A protein surface that mixes hydrophobic patches, strand backbone and basic side chains poses a chemical problem: a binder must cover the nonpolar carbon without leaving polar groups stripped of water and unpaired. The surface here belongs to a DUF3006 domain-containing protein from a Gemmatimonadota bacterium, and the binder is a nanobody. All structures and binding effects come from computation, not experiment.

Target sequence, possibly one domain of the protein: MKILREGDRGCALAPERGRVEIVYEYRTVELERPKATVSNVLVGVDTETGEVLAVPAQSTPKLKAAREAKKRR

Starting nanobody: DVQLVESGGGLVQAGGSLRVSCAASGRTLSDYAIGWFRQAPGKEREFVAAISWSSGSTYYADSVKGRFTISRDSAKNTVYLQMNSLKPEDTAVYYCAAEFQVRGAVGVEEEAYYYWGQGTQVTVSS

Computed backbone of the complex, before any changes:
């Protein structure tokens, strides 16, 4: 598995816009159900809108852990 | 904790149809988009289609749009890829994969997908 770094580029498919270019940046991610805020997450960001569109596999363990921690409440 | 197991691959003639299945197990499948990638000999693995588990939204690579349909059966925790009008260039190992989804978009590169199945071979003869 390739290690992604801030500034790397990729692609995503967005529901209304189809294929869009993304850039990987560190962002704070807000999860729903239950709500959780996770800082310093490398994510794929739409280069035109600035929206977080994708989560690289290397960030999945951090988000998964945050989700599981909140379910214990 | 997600495990993915593909099935349904085989040999089919050009113009024919085949459905492959991805049985998913694990907690919190609703956090994921489940997708299909394929890899032909000597080529890189490429995105085929994905479906958001929670919303049911579907996404397709241009090369398969109109010919392939992705769907899910939530009762069976299974994702299907119905492949119609098959061509020899569709020959590949088809992999099921899962991506943690935070918005209504999906990544089209393998680096976005954390969980992977072992693959199922689809061969389209001329």
């Amino acid at each position: 598995m390739k290690i992604l770094r801030e500034g790397d580029r990729g692609c995503a498919l967005a529901p209304e816009r189809g294929r869009v270019e993304i850039v990987y940046e560190y962002r704070t991610v807000e999860l729903e159900r239950p709500k959780a805020t996770v800082s310093n997450v490398l994510v794929g960001v739409d280069t035109e809108t600035g929206e977080v569109l994708a989560v690289p596999a290397q960030s999945t363990p951090k988000l998964k852990a945050a989700r599981e921690a909140k379910k214990r409440r | 904790d997600v495990q993915l197991v593909e099935s349904g691959g085989g040999l089919v003639q050009a113009g024919g149809s085949l459905r492959v299945s991805c049985a998913a197990s694990g907690r919190t499948l609703s956090d994921y988009a489940i997708g299909w990638f394929r890899q032909a000999p000597g080529k890189e693995r490429e995105f085929v289609a994905a479906i958001s588990w929670s919303s049911g939204s579907t996404y397709y690579a241009d090369s398969v749009k109109g010919r392939f349909t992705i769907s899910r059966d939530s009762a069976k925790n299974t994702v299907y890829l119905q492949m119609n009008s098959l061509k020899p260039e569709d020959t590949a190992v088809y992999y099921c994969a899962a991506e943690f989804q935070v918005r209504g978009a999906v990544g089209v590169e393998e680096e976005a997908y954390y969980y992977w199945g072992q693959g199922t071979q689809v061969t389209v003869s001329s």

Numbering runs sequentially along each chain, not by an antibody scheme. Initially, the binder's CDR3 loop makes most of the contacts, with Val106 and Val108 pairing backbone to backbone with target Leu13 and Cys11. Each step alters the binder and is compared with the baseline, the best design so far.

Problem: What does Ala105→Met do in CDR3?

Solution: The predicted effect is strongly negative. Methionine touches the same target residues as alanine, Ala14 and Leu53, while binder Val108 loses target Ala12. The longer side chain probably disturbs the loop without finding new partners.

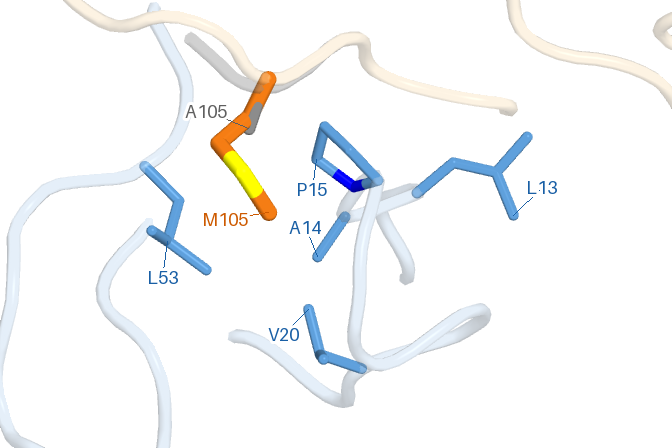
Ala105→Met near target Ala14 and Leu53, with the old side chain gray, the new one orange and target residues blue. Only one of the repeated predictions is pictured each time, with dashes for its possible hydrogen bonds; the text counts only contacts that most of the models share.

Problem: How do Ala105→Phe, Ala112→Met and Tyr114→Val fare together in CDR3?

Solution: The result is a much poorer predicted binder. Phe105 adds target Val20, and Met112 settles against target Tyr24 and Ala54 through Pro56. However, Val114 loses target Pro61, and binder Val108 loses its backbone hydrogen bond to target Cys11. No single substitution can be blamed.

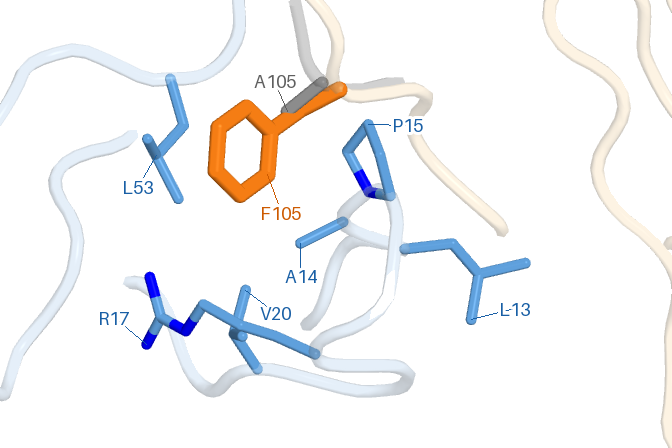
Ala105→Phe near target Ala14, Val20 and Leu53.

Problem: What follows from Ala112→Phe alone?

Solution: The predicted effect is positive. Alanine only grazes the target, whereas phenylalanine lies against its Ile22, Tyr24, Ala54, Val55 and Pro56, apparently filling a vacant hydrophobic patch. Binder Arg103 also gains contact with target Leu53. Phe112 joins the baseline.

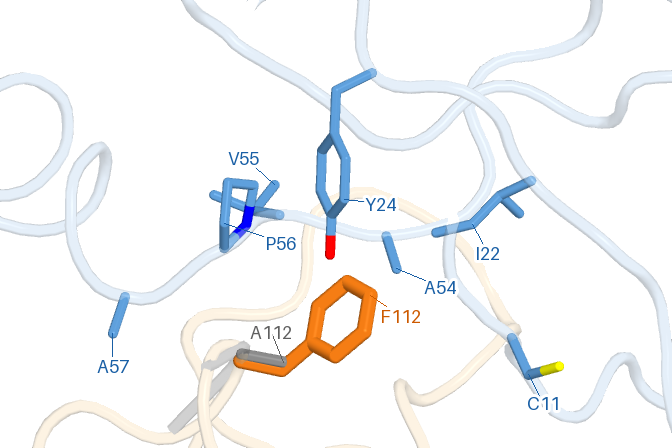
Ala112→Phe among target Ile22, Tyr24, Ala54, Val55 and Pro56.

Problem: What happens with Asp31→Trp in CDR1, plus Glu99→Trp and Tyr114→Ser in CDR3?

Solution: Predicted binding is much poorer. Trp31 trades a salt bridge with target Arg67 for packing along that helix, and Trp99 hydrogen-bonds to the backbone of target Val55. But Ser114 gives up tyrosine's packing on target Ala57, Thr60 and Pro61, and the backbone bond to target Cys11 disappears. These losses may outweigh the added surface.

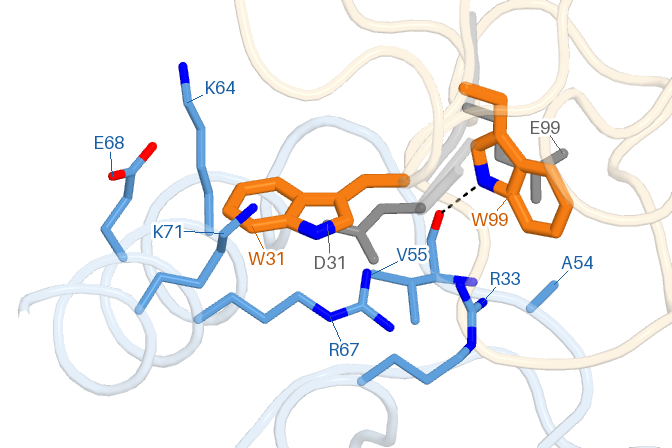
Asp31→Trp and Glu99→Trp with target Ala54, Val55, Lys64 and Arg67.

Problem: How does CDR3 respond to Arg103→Pro, Ala105→Ser and Phe112→Ser?

Solution: The predicted effect is negative. Ser105 gains a hydrogen bond to the backbone of target Leu53, but Pro103 lets go of that residue, and Ser112 only brushes the patch phenylalanine covered. Given the earlier gain from Phe112, losing its ring is a likely contributor.

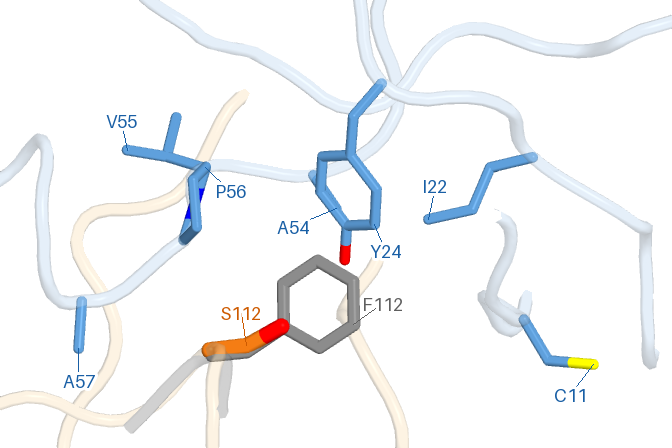
Phe112→Ser near target Ile22, Tyr24, Val55 and Pro56.

Problem: What comes of Ser30→Asp in CDR1 with Phe100→Trp and Arg103→Ser in CDR3?

Solution: This is a better predicted binder. Asp30 engages target Arg33, including through a backbone hydrogen bond, where serine had no lasting contact. Trp100 keeps phenylalanine's contacts with target Leu31, Thr60 and Leu63 and extends to Lys64 and Arg67. Ser103 adds a hydrogen bond to the backbone of target Leu53. This step cannot divide the credit, and all three enter the baseline.

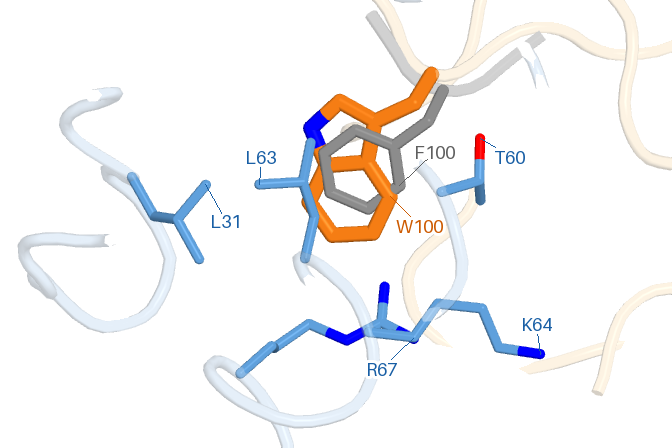
Phe100→Trp beside target Leu31, Thr60, Leu63, Lys64 and Arg67.

Problem: What is the effect of Trp100→Tyr, Phe112→Asp and Tyr113→Asp in CDR3?

Solution: It is predicted to be strongly negative. Tyr100 hydrogen-bonds to target Arg67 but loses target Leu31. Asp112 leaves the hydrophobic patch for target Ala57, Asp113 has no stable partner, and the binder shifts position. A carboxylate is probably a poor replacement for a ring on nonpolar surface, though the causes are entangled.

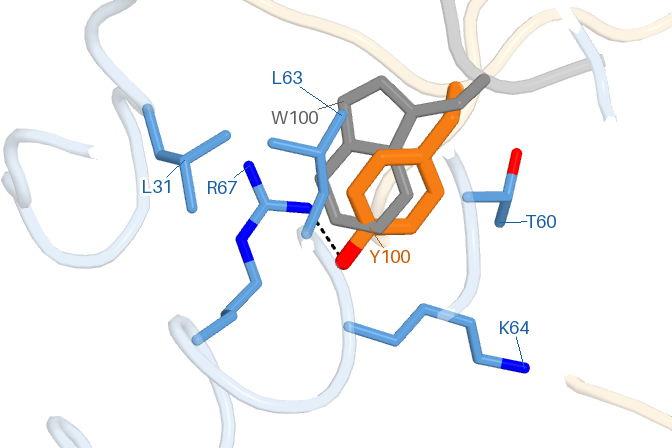
Trp100→Tyr beside target Leu31, Leu63 and Arg67.

Problem: What does Tyr114→Asn do by itself?

Solution: It makes a much poorer predicted binder. Asparagine keeps target Ala57 and hydrogen-bonds to Thr60, but tyrosine's packing on Thr60 and Pro61 is gone, and binder Trp100 loses target Leu31. This helix seems to favor a broad ring, consistent with the earlier valine and serine variants.

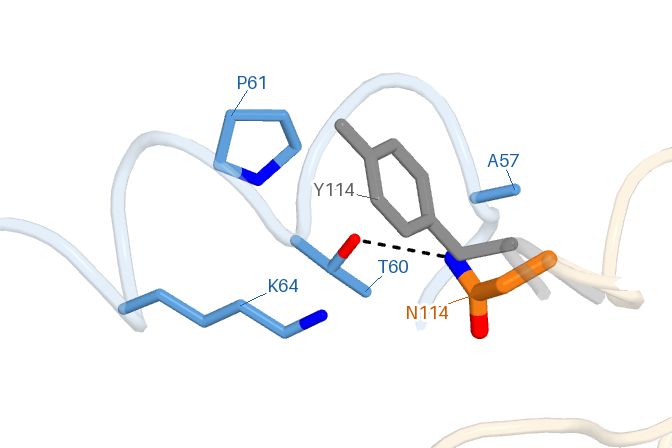
Tyr114→Asn near target Ala57, Thr60 and Pro61.

Problem: How do Val102→His, Ala105→Val and Glu109→Gln fare in CDR3?

Solution: Their predicted effect is negative. His102 exchanges target Ala54 for Val52, and Val105 touches target Ala14 as well as Leu53. Gln109 keeps the hydrogen bond to the backbone of target Cys11 but no longer packs against it. These modest changes identify no clear cause.

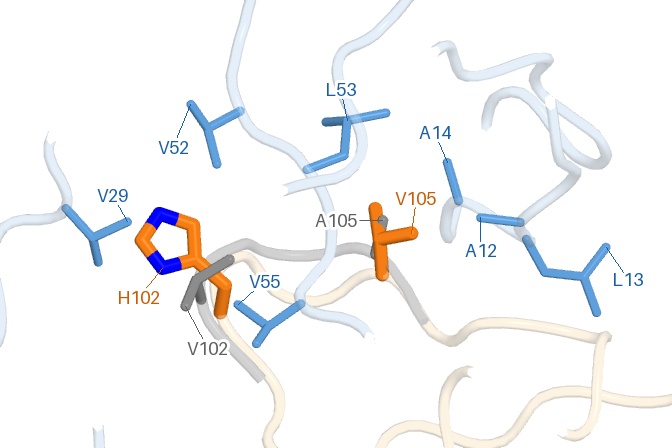
Val102→His and Ala105→Val near target Ala14, Val52, Leu53 and Val55.

Problem: What does removing a hydroxyl through Tyr113→Phe do?

Solution: Predicted binding improves. Either ring only skims target Ala57, although binder Val108 gains packing on target Ala12. Direct contacts do not explain the benefit, which may come from how CDR3 settles. Phe113 joins the baseline.

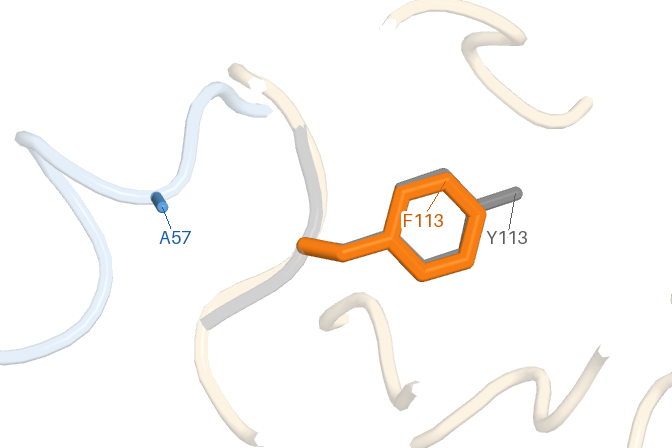
Tyr113→Phe near target Ala57.

Problem: What follows from Asp30→Tyr in CDR1?

Solution: The predicted effect is neutral, and the baseline stays. Tyrosine still rests on target Arg33, but the backbone hydrogen bond goes, as does binder Asp31's salt bridge to that arginine. These polar links appear dispensable.

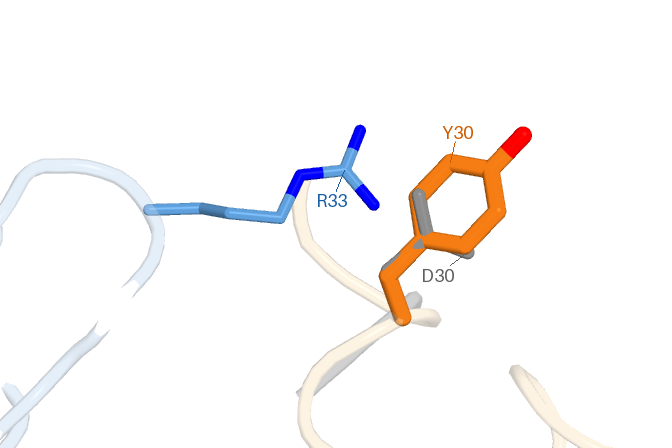
Asp30→Tyr beside target Arg33.

Problem: How does Trp100→Tyr fare alone?

Solution: The design is a poorer predicted binder. Tyrosine keeps target Thr60 and Leu63 and hydrogen-bonds to Arg67, but stops packing on Leu31, Lys64 and Arg67. Binder Thr28 and Asp30 also lose contacts. The larger indole probably spans this nonpolar carbon better, including the stems of the basic side chains.

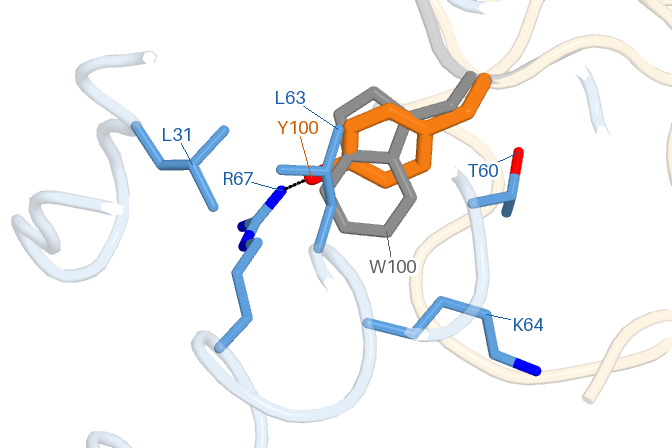
Trp100→Tyr with target Leu31, Thr60, Leu63, Lys64 and Arg67.

Problem: What happens with Tyr32→Glu in CDR1?

Solution: The predicted effect is strongly negative. Tyrosine only lightly touches target Thr60, Lys64 and Arg67, and glutamate finds no steady partner despite those positive charges. Binder Thr28 loses target Arg67, while binder Asp30 swaps its backbone bond to target Arg33 for a salt bridge. The ring may support the binder's loops, since its direct contacts hardly explain so large a drop.

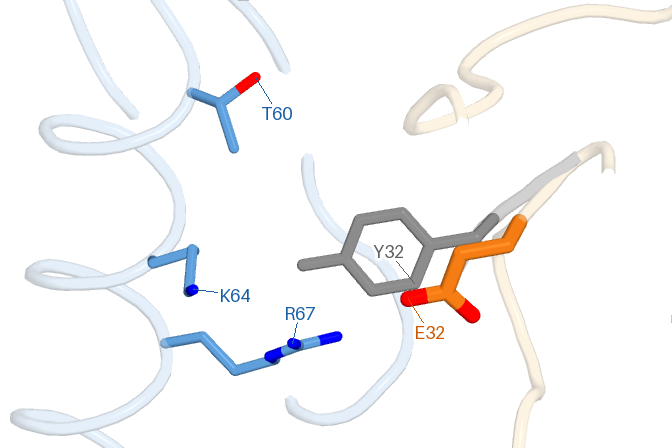
Tyr32→Glu near target Thr60, Lys64 and Arg67.

Problem: What does Tyr115→Lys do in CDR3?

Solution: It gives a much poorer predicted binder. Tyrosine's hydrogen bond to target Lys64 vanishes, and the new lysine makes no lasting contact. Binder Thr28 and Val108 lose contacts too. Repulsion between the lysines plausibly adds to the cost.

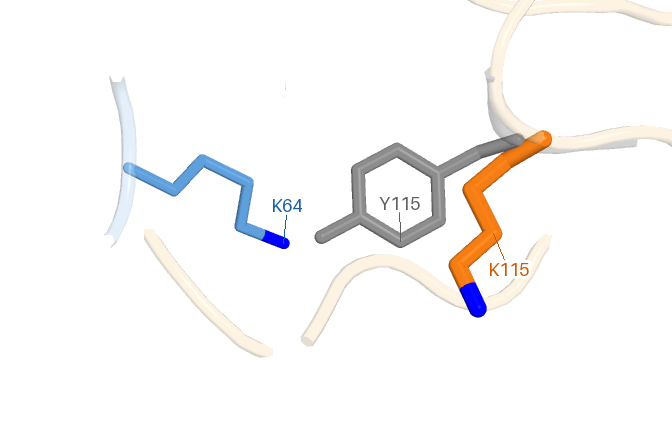
Tyr115→Lys near target Lys64.

Problem: What is the effect of Tyr32→Trp?

Solution: Predicted binding is about unchanged, and the baseline stays. Tryptophan, like tyrosine, just brushes target Thr60 and Arg67, so aromatic bulk may be what this position needs. Binder Thr28 again loses target Arg67, suggesting that this loss alone does not explain the earlier declines.

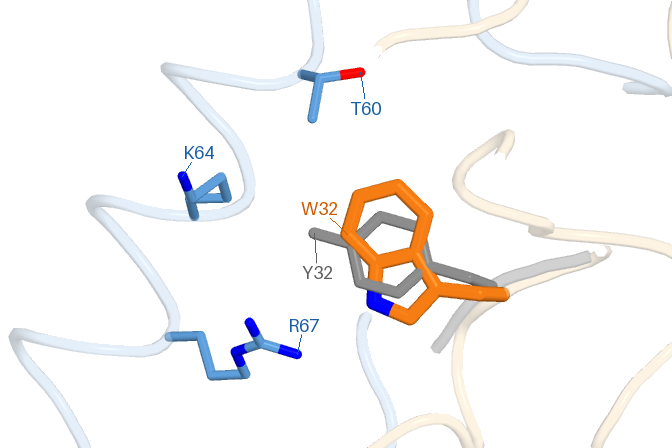
Tyr32→Trp near target Thr60, Lys64 and Arg67.

Problem: What comes of combining Asp30→Ser, Trp100→Phe and Ala105→Pro?

Solution: The predicted effect is negative. Ser30 releases target Arg33, Phe100 no longer reaches target Lys64 and Arg67, and Pro105 adds target Pro15. The smaller ring at 100 is a plausible cause, as with tyrosine, but it is not isolated here.

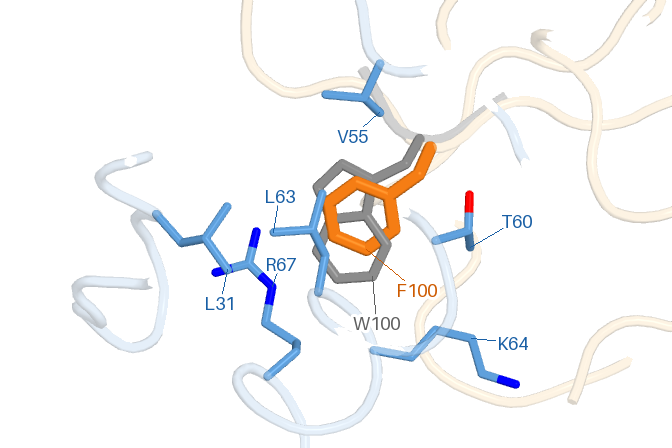
Trp100→Phe beside target Leu31, Leu63, Lys64 and Arg67.

Problem: What does Asp31→Gly do in CDR1?

Solution: The predicted effect is neutral, so the baseline stays. Glycine gives up salt bridges to target Arg33 and Arg67, and neighboring binder Thr28 and Asp30 lose hydrogen bonds. Such ion pairs may contribute little because water solvates the separated charges well.

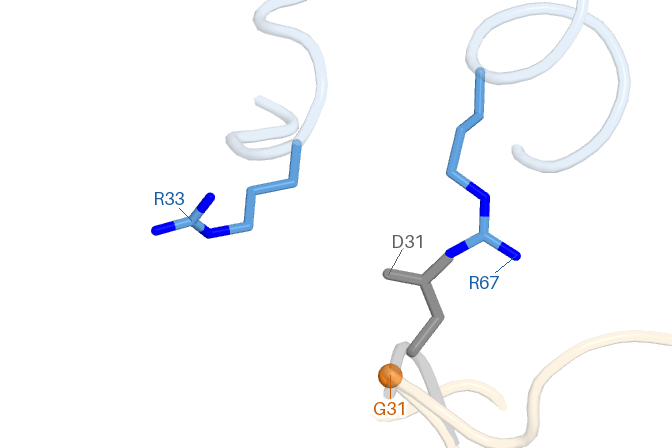
Asp31→Gly near target Arg33 and Arg67.

The best design carries Ser30→Asp, Phe100→Trp, Arg103→Ser, Ala112→Phe and Tyr113→Phe. It is a much better predicted binder than the start, and its interface is modelled with confidence.

Final nanobody: DVQLVESGGGLVQAGGSLRVSCAASGRTLDDYAIGWFRQAPGKEREFVAAISWSSGSTYYADSVKGRFTISRDSAKNTVYLQMNSLKPEDTAVYYCAAEWQVSGAVGVEEEFFYYWGQGTQVTVSS

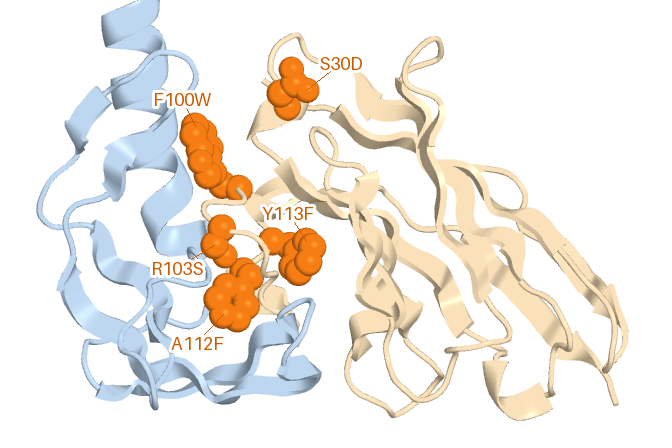
The final complex, with the target pale blue, the binder pale orange and side chains that differ from the start as orange spheres.

For this target, the predictions favor an aromatic-rich CDR3. Binder Phe112 covers the patch around target Ile22, Tyr24 and Pro56, Trp100 spans target Leu31 and the helix from Thr60 to Arg67, Tyr114 lies on target Pro61, and Tyr115 hydrogen-bonds to target Lys64. They also favor a small alanine at binder position 105, phenylalanine over tyrosine at 113 and an aromatic ring at 32, and the best design retains backbone pairing with target Cys11 and Leu13. Binder positions 30 and 31 appear more forgiving. The predictions argue against extra bulk at 105, lysine at 115, glutamate at 32, and trading the packing of a large ring at 100 or 114 for a hydrogen bond.